# Mutating a minibinder against the GTPase MnmE

The starting design was a 63-residue minibinder with a β-sheet and a helix, modelled against a putative tRNA modification GTPase, MnmE, from Erysipelotrichaceae.

Target sequence: MFENTIAAISTSLQDGAISIIRLSGDQAIEITQKIFDRNIMNAKSHTIHYGFIIDPDKNPVDEVLISIFRAPKTYTREDIVEINCHGGTFITRKILSMALSAGADLAKPGEFTQRAFYHGRIDLSQAEAVQDMIEASNNTAATMAIHGIKGSVKKITPTFD

Starting binder: QFYSIPFRVDFGDGETYEVELEAKDGDPENPTIKITKKKKPKNKKAFKMLFLLAYLLALRFFQ

Co-folded model of the target and the binder:
């Protein structure tokens, strides 16, 4: 249905917190493989892989946990990869830039939800409700993430998928 | 009612670890996180990162 794989930063950026770069699409795992130091091409759904994001010069960029979610049991009904890194504005944006250079397109606002709708995971009424909840709960989700982390008082700014 | 989502975790040390996210009746603010391991991972920083990730996943999956 969609030919391209999209990527975006999914959580707020702060030093010492986890930042998440999410990819969705048929090439999500392949694109991530190009920038990750361990083999994930055959990784099963709902697996988490420790390793390093590596730049074109083979230098480690950050220590990450890679979460693999294989279609169709995903939010978008597509393969989803999440790159969980230590954060910091520079490092998180660098990893996003590397994913884009490896073949992902930057997600448009609400594009993850748009794909969920088109692939039949949700209908139009649900898509509108989820979008309203995302807008309303971005502040609530940020508050809950801060409370749940305990011992780390960081501002987390949710982004639309 | 309990909802459970298992994840398998590969730290690259040849061992497989399991993380199980549980929530009582869809309460995303109080998930139970159960980590089962056969061998203690040597990388404490990565293990702490895993625990934080498990909590964020529970918030997302059970909201």
């Amino acid at each position: 249905m969609f030919e391209n794989t999209i990527a975006a930063i999914s959580t707020s950026l702060q030093d010492g917190a986890i930042s998440i770069i999410r990819l969705s699409g048929d090439q999500a795992i392949e694109i991530t493989q190009k920038i990750f130091d361990r083999n994930i091409m055959n990784a099963k759904s709902h697996t988490i892989h420790y390793g390093f994001i590596i730049d074109p010069d083979k230098n480690p960029v950050d220590e990450v946990l890679i979460s693999i979610f294989r279609a169709p049991k995903t939010y978008t009904r597509e393969d989803i990869v999440e790159i969980n890194c230590h954060g910091g504005t520079f490092i998180t944006r660098k990893i996003l830039s590397m994913a884009l250079s490896a073949g992902a397109d930057l997600a448009k606002p609400g594009e993850f939800t748009q794909r969920a709708f088109y692939h039949g995971r949700i209908d139009l009424s649900q898509a509108e409700a989820v979008q309203d909840m995302i807008e309303a709960s971005n502040n609530t989700a940020a508050t809950m993430a801060i409370h749940g982390i305990k011992g780390s008082v960081k501002k987390i700014t949710p982004t639309f998928d | 009612q309990f909802y459970s989502i298992p994840f398998r975790v590969d730290f690259g040390d040849g061992e497989t670890y399991e993380v199980e996210l549980e929530a009582k009746d869809g309460d995303p603010e109080n998930p139970t996180i159960k980590i089962t391991k056969k061998k203690k991972p040597k990388n404490k920083k990565a293990f702490k990162m895993l625990f934080l990730l498990a909590y964020l996943l529970a918030l997302r999956f059970f909201q």

The binder's first strand ran alongside a target strand, with R8 and D10 making backbone hydrogen bonds to target H46, I48 and Y50. Its helix laid M49, L50, L52 and L53 on a largely hydrophobic patch that included target I18 and L65, while K45 and R60 formed salt bridges with target E63 and E82. Every structure and binding outcome here was computed, and none was measured.

## K40P

The K40P variant was predicted to be a stronger binder than the starting design, and the mutation was kept. Neither lysine nor proline held a steady contact with the target from this loop, so the contacts did not explain the gain. Proline restricts the backbone and may have steadied the loop.

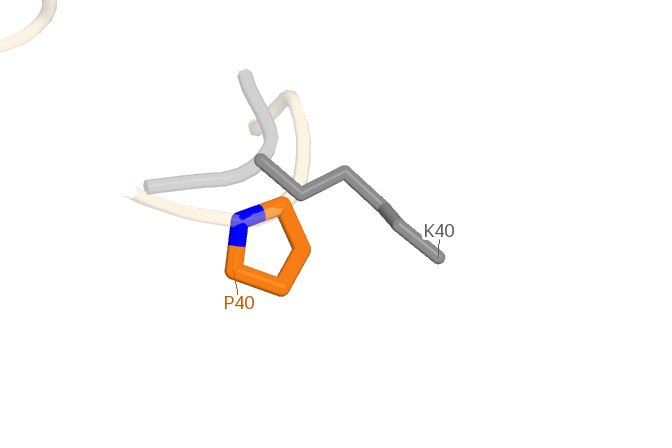
K40P, with the old side chain gray and the new one orange; target residues, blue in these close-ups, are too distant to appear. Throughout, dashed lines are the polar contacts of just the one model drawn; a bond that most other predictions lack is treated as absent in the text.

## K37G

The predicted effect of K37G on binding was strongly favorable, and it too was carried forward. Lysine, in the binder's third strand, had made no lasting contact, whereas glycine formed a backbone hydrogen bond with target T159. Binder F11 and Y55 also gained packing on target L65 and I149. Removing the side chain may have let the two backbones approach and pair.

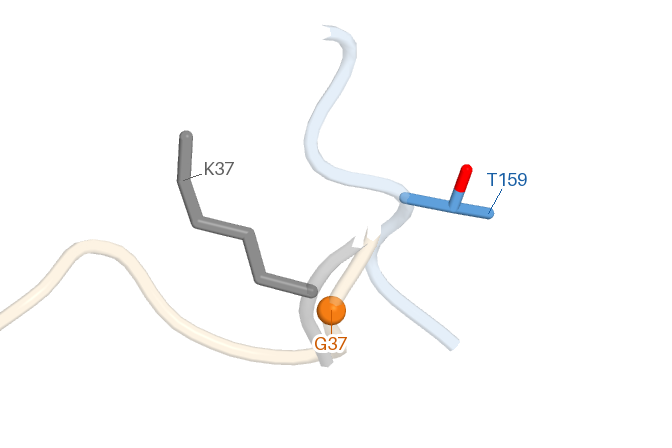
K37G with target T159, the old binder overlaid on the new pose.

## R60E

For R60E, the predicted result was parity with the best design so far, which stayed unchanged. On the binder's helix, arginine had bridged to target E82 while sitting near the like charge of target R22. Glutamate reversed this, pairing with R22 and sitting near E82. Each charge apparently brought one attraction and one repulsion.

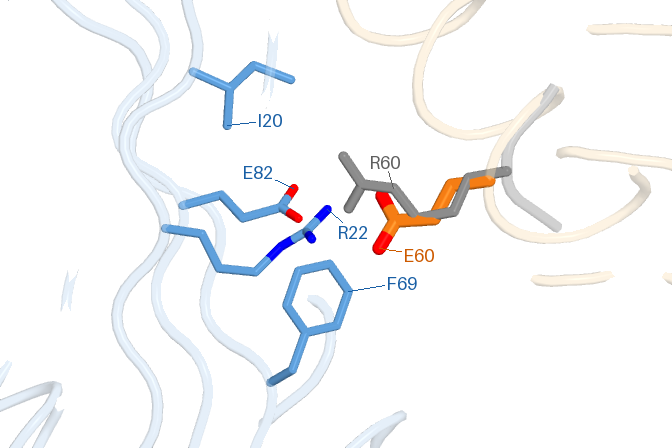
R60E among target I20, R22, F69 and E82.

## A46L

With A46L in place, the binder was predicted to fall far short of the best design so far. Leucine still packed on target Y50, as alanine had, and also reached target E63, but binder N43 lost its hydrogen bond to Y50. The larger side chain probably crowded a snug spot on the helix.

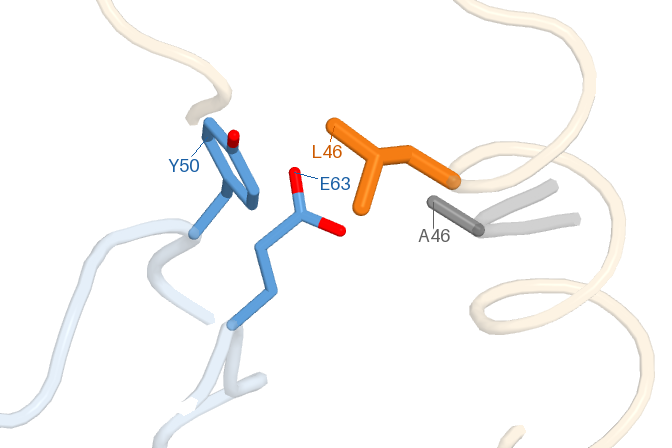
A46L beside target Y50 and E63.

## R60L

Introducing R60L severely impaired predicted binding. No reliable pose emerged, so leucine's contacts could not be read. Since arginine and glutamate had performed alike here, a plausible inference is that target R22 and E82 accommodate either charge but make poor neighbors for a hydrocarbon.

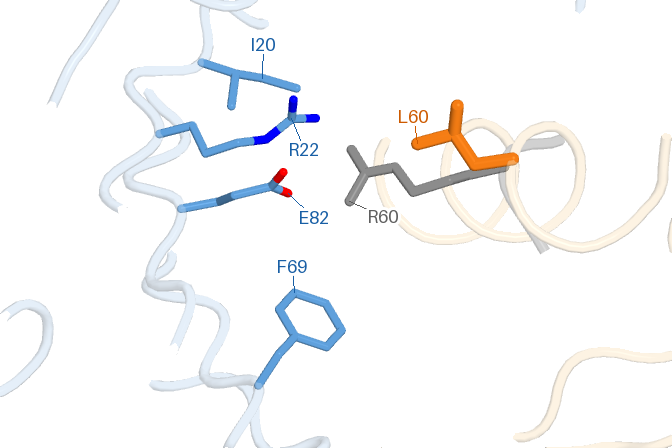
R60L overlaid on the earlier design's pose, with target I20, R22, F69 and E82.

## I5R, G37N and L50D

The variant with I5R, G37N and L50D was predicted to be a far weaker binder than the best design so far, and it sat differently. Position 5 lost its faint contact with target H46, N37 only grazed target D161 instead of bonding to T159, and D50 gave up leucine's packing on target L65. A charge beside that hydrophobic patch could be costly, but the three mutations could not be separated.

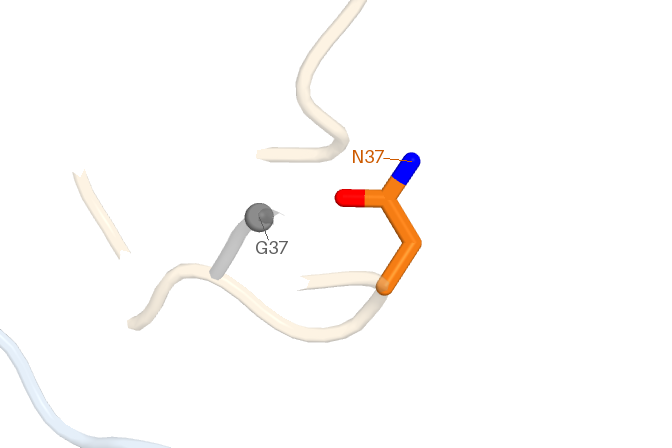
G37N, the old binder overlaid on the new pose, with no target residue near enough to draw.

## M49R

The effect of M49R on modelled binding was strongly detrimental, leaving no dependable pose. Methionine had reached from the binder's helix to target I18, V64, L65, C85 and H86. Arginine is also long and flexible, but its charged tip was probably ill suited to this mostly nonpolar pocket.

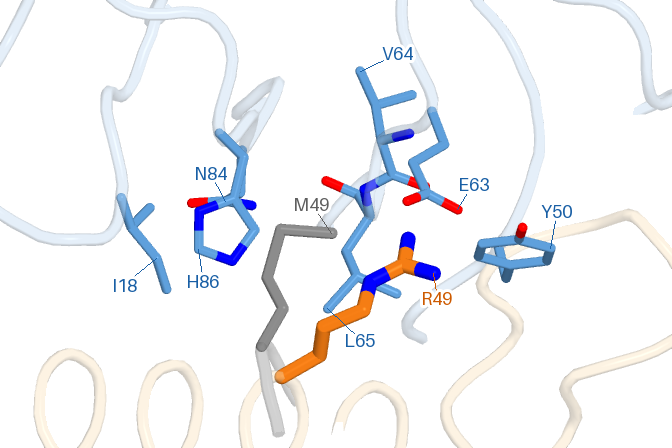
M49R overlaid on the earlier design's pose, among target I18, Y50, E63, V64, L65, N84 and H86.

## F7Y, D13Q and K45R

Combining F7Y, D13Q and K45R gave a predicted loss relative to the best design so far. Y7 kept the packing on target H46, I48 and F69, R45 kept the salt bridge to target E63, and Q13 lost only a marginal contact with target R38. Elsewhere, binder D10 gained a hydrogen bond to R38, while binder Y55 left target I149. These modest changes pointed to no clear cause.

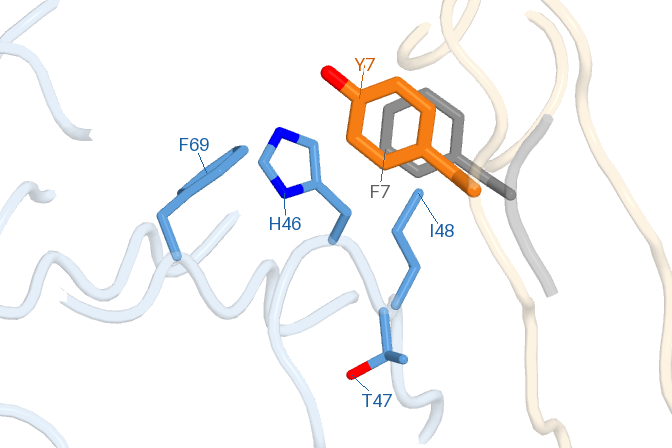
F7Y against target H46, T47, I48 and F69.

## K34I, I35F and M49T

With K34I, I35F and M49T, the binder was predicted to do much worse than the best design so far, and it could not be placed with confidence. K34 had made no steady contact, but I35 had paired with the backbone of target T157, and M49 had filled the pocket by target L65. Threonine may have been too short and polar, or phenylalanine too bulky for the third strand.

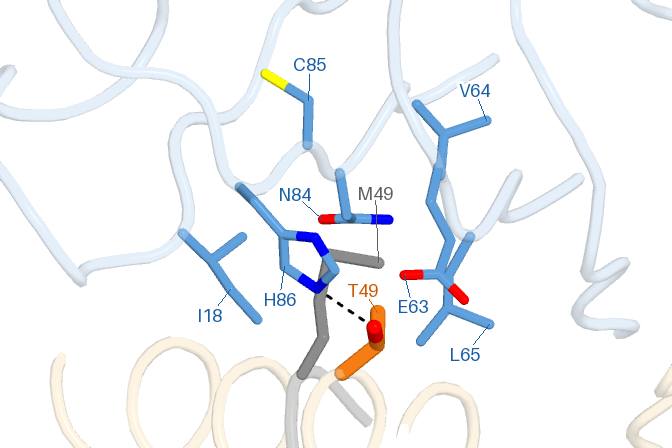
M49T with target I18, E63, V64, L65, N84, C85 and H86.

## R8Y, N30E and N43D

Together, R8Y, N30E and N43D sharply weakened predicted binding, again without a trustworthy pose. R8 had paired with the backbone of target H46 and I48, N30 had brushed the stretch around target S152, and N43 had hydrogen-bonded to target Y50. Aspartate lacks asparagine's side-chain hydrogen-bond donor, which might have mattered, though no mutation was tested alone.

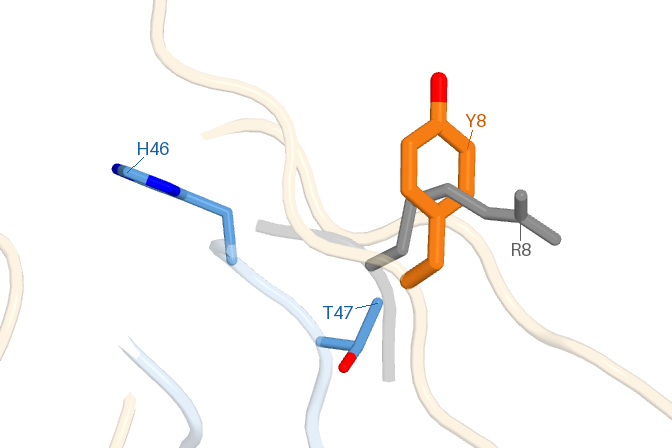
R8Y beside target H46 and T47.

## F61Y

The F61Y variant was predicted to bind about as well as the best design so far and was not adopted. Near the end of the binder's helix, phenylalanine had packed on target F69, whereas tyrosine hydrogen-bonded to target H46. One interaction seemed to compensate for the other.

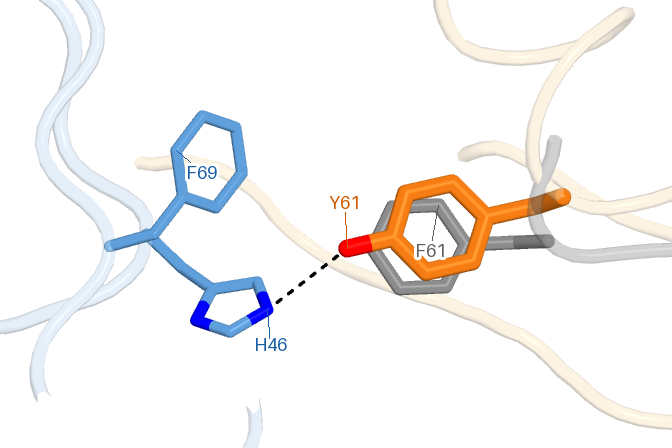
F61Y with target H46 and F69.

## R8I, F47Y and L56A

The joint effect of R8I, F47Y and L56A on predicted binding was highly unfavorable. I8 preserved the strand pairing, Y47 gained packing on target I156, and A56 still touched target L13. However, binder F11 and L50 both left target L65, and binder Y55 moved from target I149 to M144. The helix may have settled less snugly, for which no single mutation could be blamed.

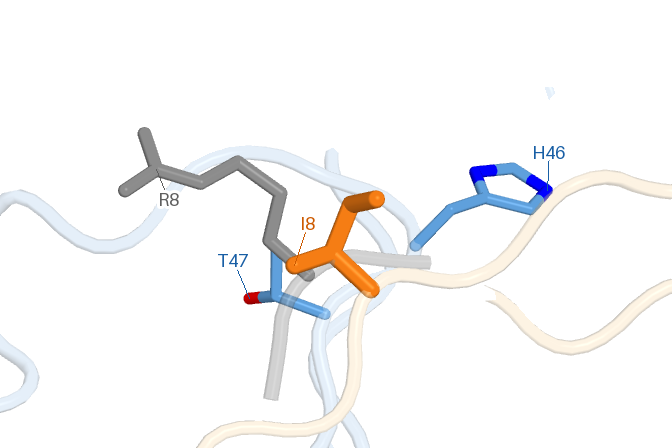
R8I next to target H46 and T47.

## D10I, G37R and R60Q

For D10I, G37R and R60Q, the computed result was a large loss against the best design so far. I10 kept its backbone bonds and added packing on target T47 and H49. But R37 lost the hydrogen bond to target T159, Q60 had no salt bridge, and binder P40 and Y55 lost packing on target F160 and I149. This fitted a preference for glycine at 37 and a charge at 60, without proving either.

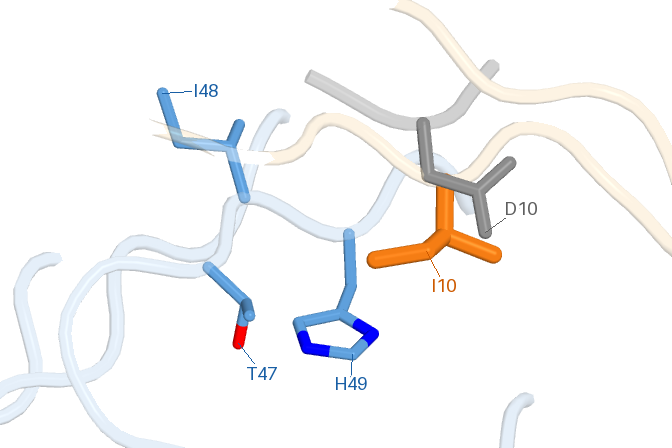
D10I with target T47, I48 and H49.

## I35N

With I35N, the binder was predicted to underperform the best design so far by a wide margin. The pose shifted, and the backbone bonds from binder positions 35 and 37 to target T157 and T159 both vanished. Binder F11 also left target Y50 and L65. Isoleucine favors β-strands much more than asparagine does, so it probably helped hold the third strand in shape for pairing.

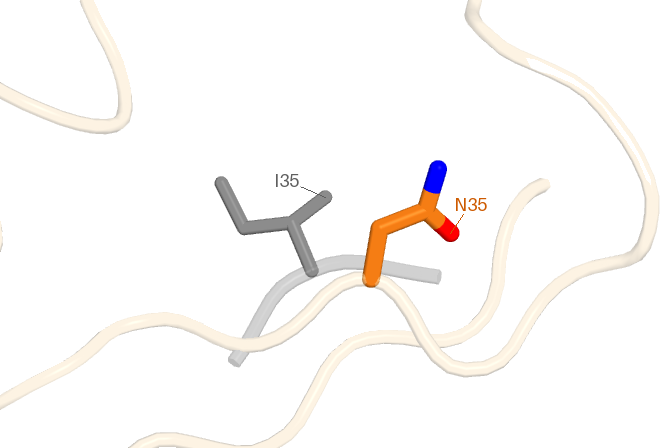
I35N, the old binder overlaid on the new pose, with no target residue in drawing range.

## E29N, T36R and L53Y

Introducing E29N, T36R and L53Y improved predicted binding, and all three were carried forward. N29 packed on target M144, where glutamate had only skimmed target S152, and position 36 stayed in faint contact with target T159. Y53 kept leucine's packing on target I48, L65 and N84, extended it to I20 and S67, and hydrogen-bonded to S67 and E82.

Tyrosine's ring and hydroxyl appeared to suit this mixed surface, though its contribution was not isolated. Binder N30 also gained a hydrogen bond to target K155 and binder L52 reached target A145 and I146, while binder F11 and L50 left target L65.

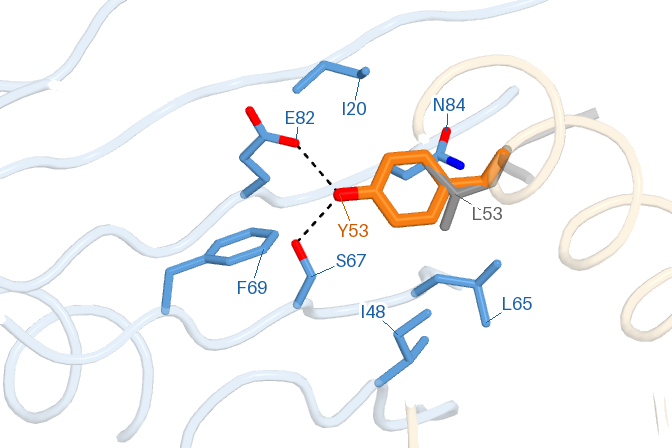
L53Y among target I20, I48, L65, S67, F69, E82 and N84.

## F11L, P31V and I35V

The variant carrying F11L, P31V and I35V was a weaker predicted binder than the best design so far. V31 gained backbone bonds to target S152 and K154, and V35 paired with target T157 as well as T159. However, L11 only grazed target Y50, where phenylalanine had packed, and binder N30, L52 and L56 lost contacts with target K155, I149 and A142. Those losses may have outweighed the extra pairing.

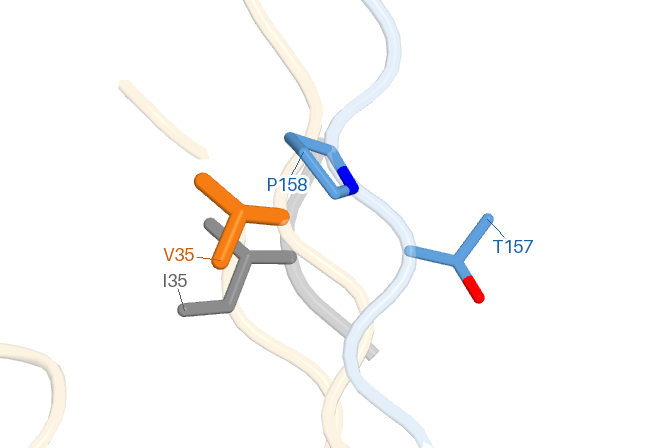
I35V beside target T157 and P158.

## K38E, K45R and Q63E

The predicted effect of K38E, K45R and Q63E was strongly detrimental. E38 kept its backbone bond to target D161, R45 kept its salt bridge to target E63, and the binder's last residue lost a slight contact with target S137. Binder N30 left target K155, and binder L52 left target A145 and I146. Repulsion between E38 and D161 was one possible cause. K45R had now appeared in two weaker variants, but never alone.

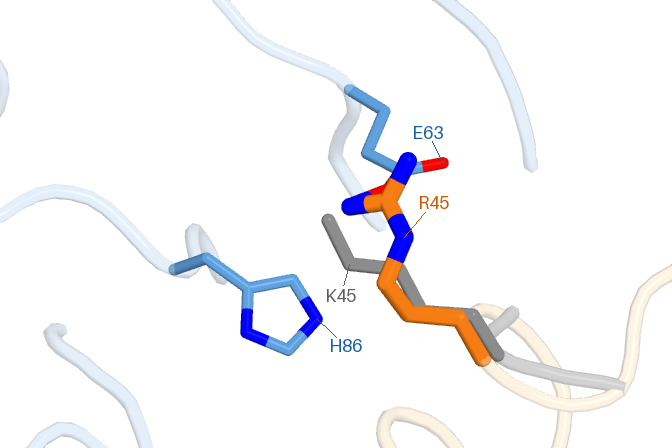
K45R with target E63 and H86.

## What this target wants from a binder

The best design overall carried E29N, T36R, K37G, K40P and L53Y. It had a confidently modelled interface and was predicted to bind far better than the start.

Final binder: QFYSIPFRVDFGDGETYEVELEAKDGDPNNPTIKIRGKKPPKNKKAFKMLFLYAYLLALRFFQ

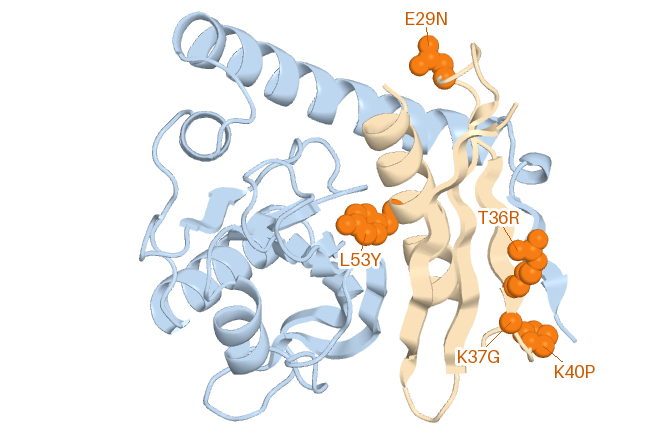
The final complex, with the target pale blue, the binder pale orange and the side chains that differ from the start as orange spheres.

The predictions favored strand pairing on two fronts: binder R8 and D10 against target H46 to Y50, and binder I33 to K38 against target K155 to D161. The second did best with isoleucine at 35 and glycine at 37, followed by a loop with P40, which ended up packed on target F160. Binder F7 and F11 supplied aromatic packing along the first.

On the binder's helix, the predictions favored a small residue at 46, leaving room for N43 to bond to target Y50, and a flexible hydrophobic one at 49. Tyrosine at 53 belonged to a favorable combination, and L52 and L56 packed against the target helix around A141 to I149. Position 60 accepted either charge, and 61 either phenylalanine or tyrosine.

The clearest things to avoid, according to the models, were asparagine at 35, leucine's bulk at 46, arginine at 49 and a hydrophobic residue at 60.